Designing a minibinder against acetolactate synthase

The target is acetolactate synthase from Roseobacteraceae.

Target sequence: MKRLTRYKHARAESHARAIPERGAHLWVWGRAFVSAVLTLSSPAFAQSENLLPVPSGQPVHLSDVLLDNNPGELWVRFRFIAPKIGSTVGRIGYDVASADMEHLCQTLAVAYVAKYELDPARIVISLSDRSIEFGRSEPDATQFFEAYRLEQSQCIWEGL

Starting binder sequence: MKMYLRFGKEEDGKRIELKLEAEQKGDYYDVIIKAANGDSVDFKATESELRALLEKLGYPFRF

A model of the two together, with the target as the first chain:
Amino acid sequence: MKRLTRYKHARAESHARAIPERGAHLWVWGRAFVSAVLTLSSPAFAQSENLLPVPSGQPVHLSDVLLDNNPGELWVRFRFIAPKIGSTVGRIGYDVASADMEHLCQTLAVAYVAKYELDPARIVISLSDRSIEFGRSEPDATQFFEAYRLEQSQCIWEGL
Amino acid sequence: MKMYLRFGKEEDGKRIELKLEAEQKGDYYDVIIKAANGDSVDFKATESELRALLEKLGYPFRF
């Protein structure tokens, strides 16, 4: 009853034709579905709609944006979730992720500050392998940070 | 917690890229600062000391 994508086959779809010999495919297919369903800790549907393209190809999504005036000037913090930076298999290291963060600054962050007419002294891009509350210490978390100065819609590393 | 960032320093008219890595070990952090030429220094810091260092480098982070 529901969803369009995966349910199109589960309901009353394959009647007239074709699909009779798909039984073996259904078998394998059903097992794959069950596996996908059992990994509910992975909000696949929402995550796939929010994934942002980055040079490494790793999955990245925006977690939140903070307008931080604590330094006495405006810093806009873009906080992303990138599970592979903390992974033991296929881990994305800092040097690779640095290009991803630069890309996110130049694309998403520049567009955001222009849309809301912000004038930040710094843009901070952070990646975290898991969701953590801002200002909280999480012993098992891995985080990468880069700060940029924005000049003429260009992210300049280390904010001259 | 593991934290990674890079920062720059001007020295003799050249920009030098440095990378800071900090790993939380209970009540302190193991901190390593690396230069591109392979030079590094490492030390232990409390969270307060690490925050002060980062603020001096222009990264007022909260943990």

Nothing here is measured in a lab: all structures are predicted, and each outcome is a model's assessment of the interface.

The starting binder serves as the reference, and all edits are to the binder. The first design carries M3F in strand 1 and the loop edits Y59E and F63Q. The old residues have no reliable contacts, because the model cannot place the reference with confidence. This design underperforms in silico. Its placement is also uncertain, so contacts cannot explain the drop.

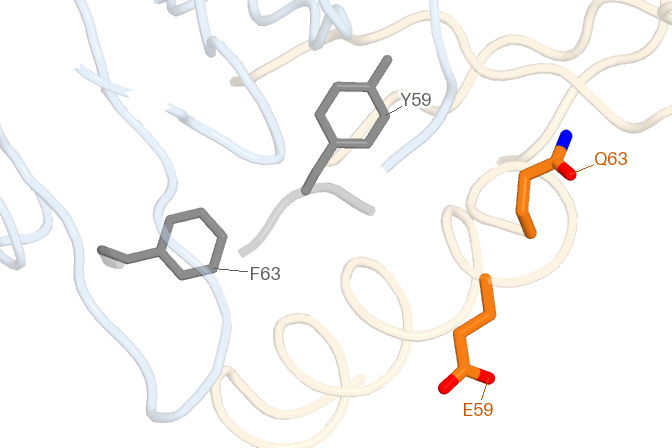
Y59E and F63Q, with no target residue near enough to draw; close-ups show old side chains in gray, new ones in orange and target residues in blue. These views use one predicted model apiece and draw its polar contacts as dashes; a bond that most other predictions lack is treated as absent in the text.

Next come R6Y and F7K in strand 1, with E17Q in strand 2, again at positions without known partners. The modelled interaction gets weaker. The edits exchange a charge and an aromatic ring between neighbors and remove an acid, but no dependable pose shows which matters.

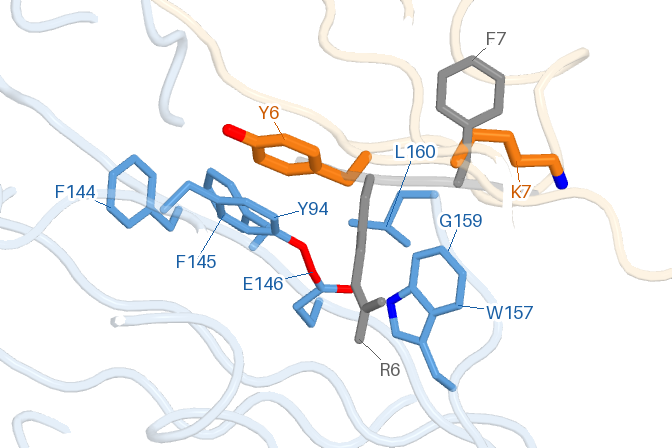
R6Y and F7K with target residues including Y94, E146 and W157.

Y4W and L5F enlarge two strand 1 side chains, while R15A shortens one in strand 2. None has an established contact. The set is predicted to be tolerated, though docking stays uncertain and the reference stands.

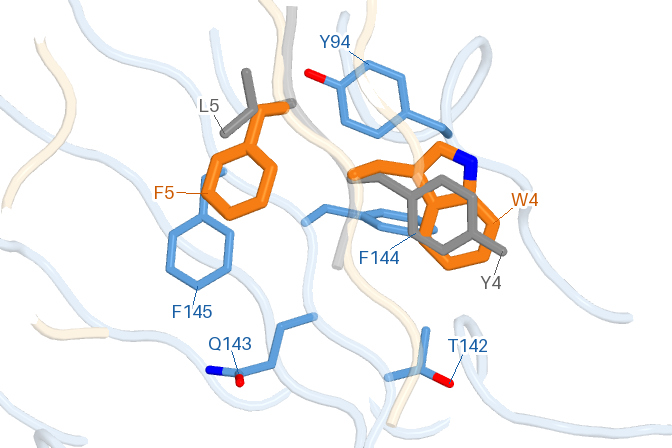
Y4W and L5F with target Y94 and T142 through F145.

Another design combines R6Y with the loop edits M1V and P60I, all at sites with unresolved contacts. It underperforms in silico. Replacing proline can loosen a loop, but without a credible pose that is only a possibility.

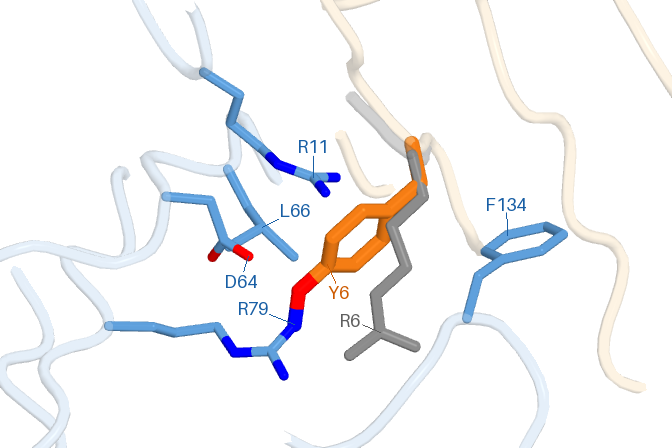
R6Y with target residues including R11, L66 and F134.

R15I and F61I put isoleucine in place of a strand arginine and a loop phenylalanine, neither with a known partner. The modelled interaction is about unchanged. Binder I15 now rests against target W157, and I61 against target F145. These hydrophobic pairings are plausible but bring no clear gain, so the edits are not kept.

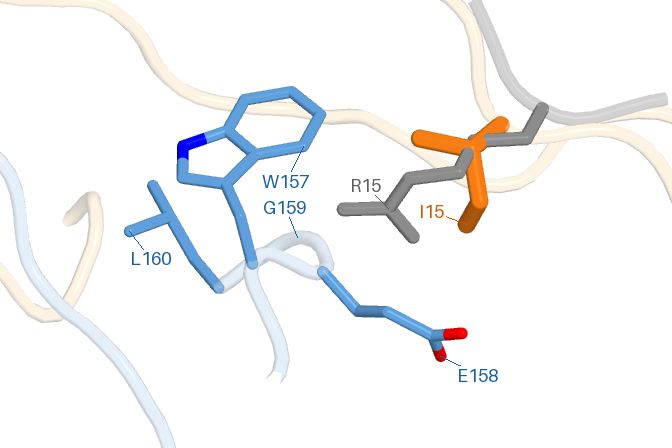
R15I with target W157 through L160.

The same two unplaced residues change through R15Q and F61L, joined by R6E. The combination is predicted to be damaging. It removes two positive charges and adds a negative one, although no reliable contacts connect this to the result.

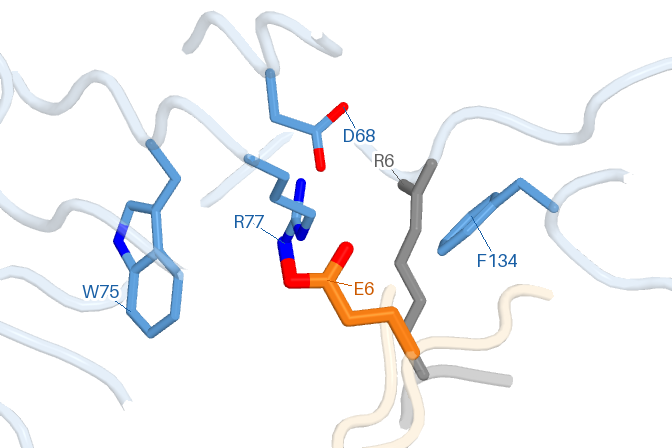
R6E with target D68, W75, R77 and F134.

L5A, R6F and Q24R alter the first two strands, where the reference has no defined contacts. The modelled interaction weakens, and the pose remains unresolved. Trimming the leucine could cost packing within the binder, but its effect cannot be separated from the others.

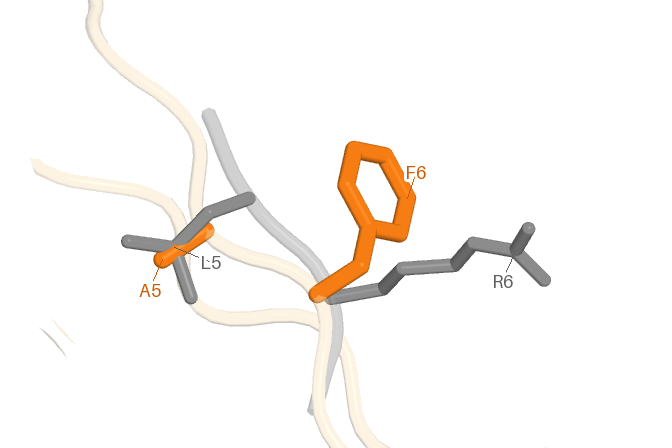
R6F and L5A, with no target residue close enough to show.

Y4E and R6E place two acids on strand 1, alongside F61L; the old residues' partners are unknown. This design underperforms in silico and has no trustworthy pose. Every design that replaces binder R6 has fared worse, which suggests the arginine is useful, although it never changes alone.

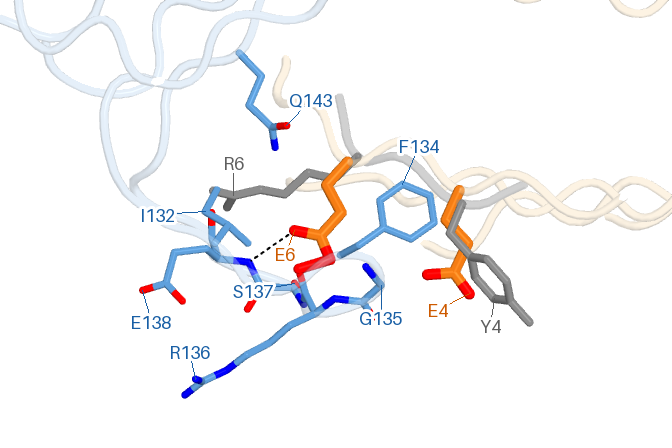
R6E and Y4E with target residues including F134, R136 and Q143.

F7S, F61L and R62D remove two rings and reverse a loop charge, at positions with no assigned contacts. The edits are predicted to be tolerated and are not carried forward. Since neither design docks convincingly, the tie says little about what these positions need.

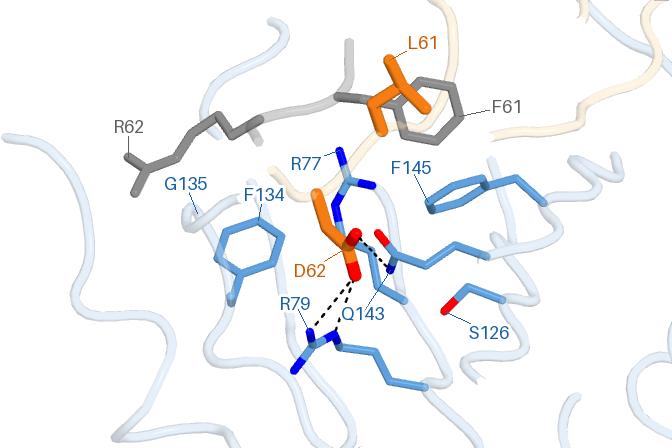
R62D and F61L with target residues including R77, F134 and F145.

R15H and K19M replace two basic residues in strand 2, and F63Y adds a hydroxyl to the terminal ring. Their original contacts are undetermined. The modelled interaction gets weaker, with no settled pose to explain why.

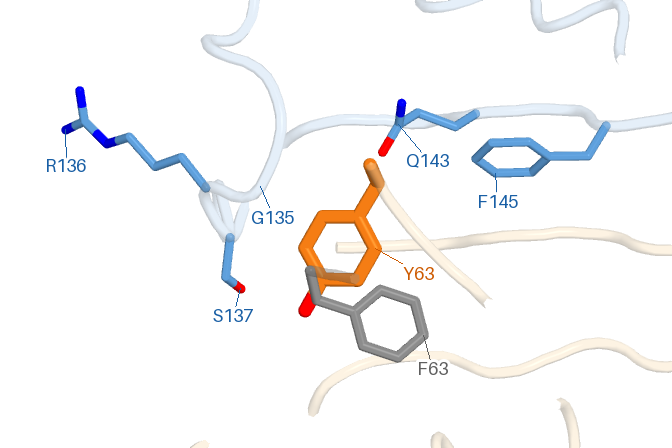
F63Y with target G135, R136, S137, Q143 and F145.

Y4F, G8A and R15Y also change strand residues without known partners. The design performs about like the reference in silico and is set aside. Its placement is still uncertain, but like Y4W it keeps a ring at position 4 without a predicted penalty.

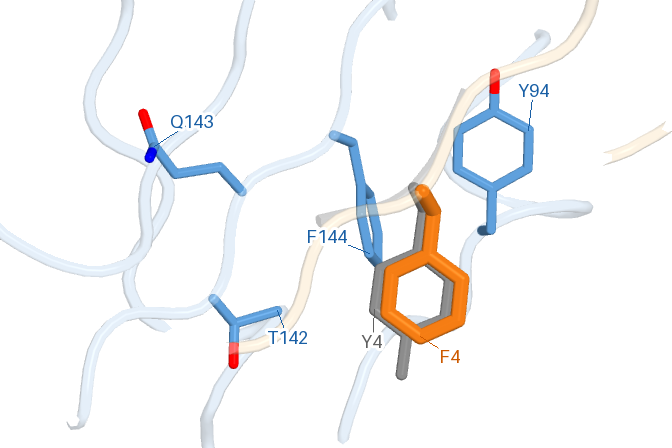
Y4F with target Y94, T142, Q143 and F144.

G8A is now paired with Y59Q in the loop, neither old residue having a reliable contact. The pair is predicted to be advantageous and becomes the reference. Binder A8 lies against target W157, and Q59 against target L160. Alanine supplies a methyl group and restricts the backbone, which may help the strand settle. However, G8A brought no gain with its previous companions, so it cannot take sole credit.

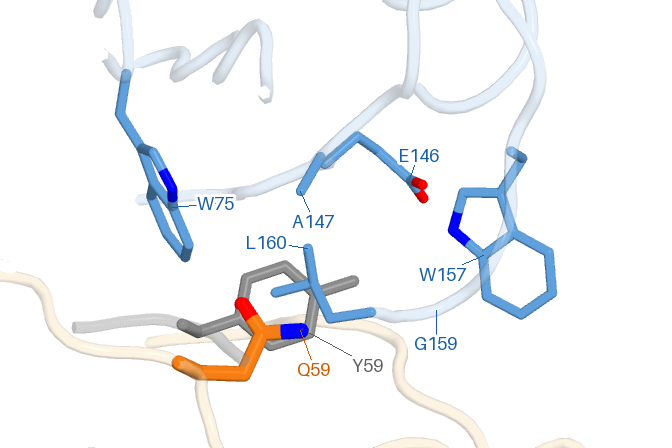
Y59Q with target residues including W75, W157 and L160.

On this background come F7Y, K9E and Q59L. Binder F7 only grazes target W157 and G159, K9 has no lasting contact, and Q59 leans on target L160. The modelled interaction gets much stronger, and all three edits are kept.

Binder Y7 and E9 each hydrogen-bond to and pack against target Y7, and E9 forms a salt bridge with target R6. L59 only brushes target L160. Elsewhere, binder E11 and I16 reach target R3, E11 through a salt bridge, while M1 and E47 lose target S137. The likely benefit is engagement of the target's basic N-terminal segment: glutamate complements its charge where lysine would be repelled, and tyrosine offers a hydroxyl that phenylalanine lacks.

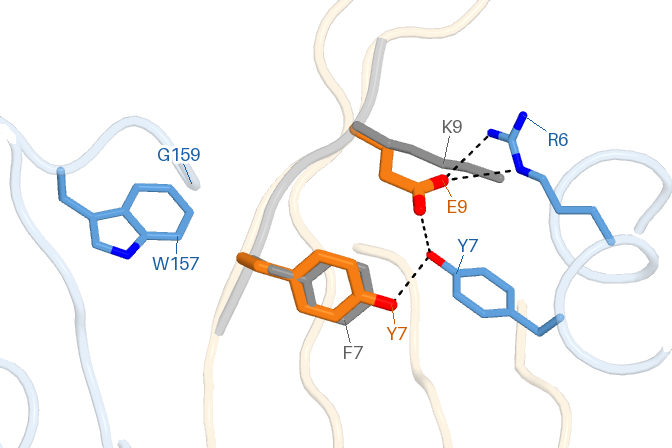
F7Y and K9E with target R6, Y7, W157 and G159.

The following design carries M1N, E11D and L59V. Binder M1 packs against target P139 and shares a backbone hydrogen bond with it, E11 pairs with target R3, and L59 skims target L160. The design underperforms by a wide margin in silico, so the reference stays.

N1 retains both P139 contacts and adds target E138, D11 keeps the salt bridge, and V59 has no persistent partner. Binder L5 loses target F145, and R51 loses a hydrogen bond to the target G135 backbone. Smaller side chains may shift the fit, but these modest contact changes do not explain so large a drop.

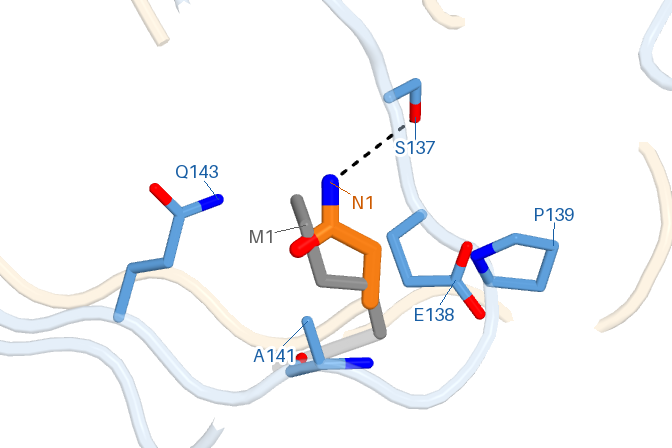
M1N with target S137, E138, P139, A141 and Q143.

Q24M, F43W and F63W come next. Binder Q24 lightly touches target S137 and P139, F43 in strand 4 rests on target R11, and F63 makes glancing contacts with target G135 through S137, Q143 and F145. The set is predicted to be highly advantageous and becomes the reference.

M24 packs against target P139, and W43 spreads across target Y7, A10, R11 and S14. W63 packs against and hydrogen-bonds to target S137, and its backbone bonds to that of target G135. Binder M1 and E47 regain S137 and E9 adds packing on target R6, while K2, L5 and V41 each lose a contact. The broad indole at 43 probably covers the target helix better than a phenyl ring, and methionine suits the nonpolar proline. No edit is tested alone, so the credit is shared.

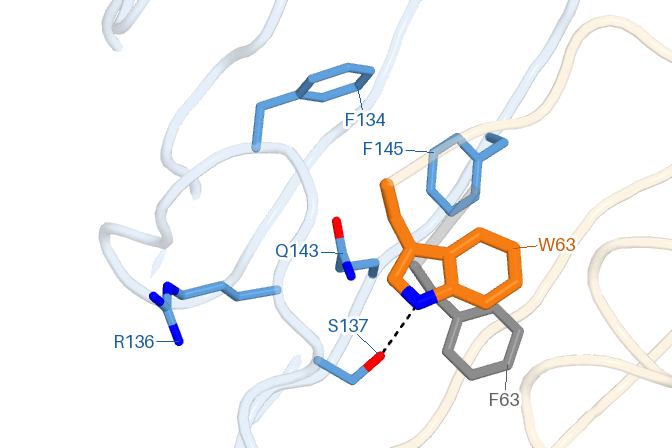
F63W with target F134, R136, S137, Q143 and F145.

L5A, E17Q and W43F are then applied together. Binder L5 is in marginal contact with target Y94 and F145, E17 rests against target W157, and W43 covers the target helix. The modelled interaction gets much weaker, and the edits are dropped.

A5 and Q17 keep their predecessors' contacts, but F43 has no stable hold on the target. Binder E9 loses its packing on target R6, V41 loses target Y7, and E49 loses a salt bridge with target R17. These losses all lie along the target's N-terminal region, which points toward the missing tryptophan, although the other edits may contribute.

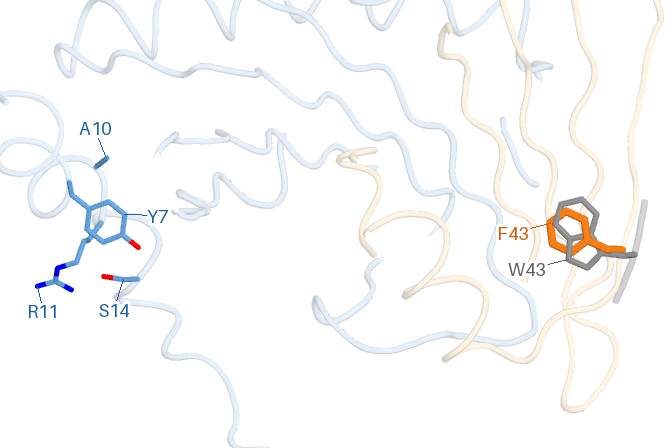
W43F with target Y7, A10, R11 and S14.

The best design overall carries F7Y, G8A, K9E, Q24M, F43W, Y59L and F63W. It far outperforms the start in silico and has a confidently predicted interface.

Final binder sequence: MKMYLRYAEEEDGKRIELKLEAEMKGDYYDVIIKAANGDSVDWKATESELRALLEKLGLPFRW

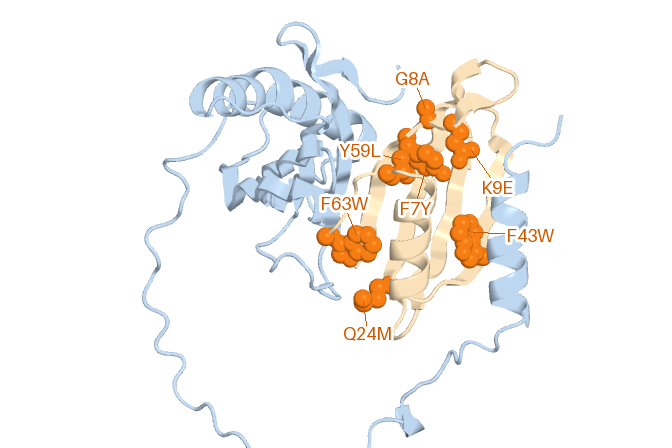
The final complex, with the target in pale blue, the binder in pale orange and side chains that differ from the start as orange spheres.

The predictions favor a binder that holds both the target's strands and its N-terminal helix. Binder K2 and Y4 make backbone hydrogen bonds along target A141, Q143 and F145. Position 4 suits an aromatic ring against target Y94 and F144, and position 6 an arginine that pairs with target E146 and packs on W157. At the helical end, the favored residues are tyrosine at 7 and tryptophan at 43, both meeting target Y7, and glutamates at 9 and 11 opposite target R6 and R3.

Methionine at 24 and tryptophan at 63 engage the target's G135 to P139 loop. Binder P60 and F61 add nonpolar packing around target V124 and A147, and R62 pairs with target D68, despite lying near the like-charged target R77. The predictions argue against replacing binder R6, cutting L5 to alanine, shrinking W43, or combining M1N, E11D and L59V. Each of these preferences comes from edits made in groups, so the contribution of any single residue remains an inference.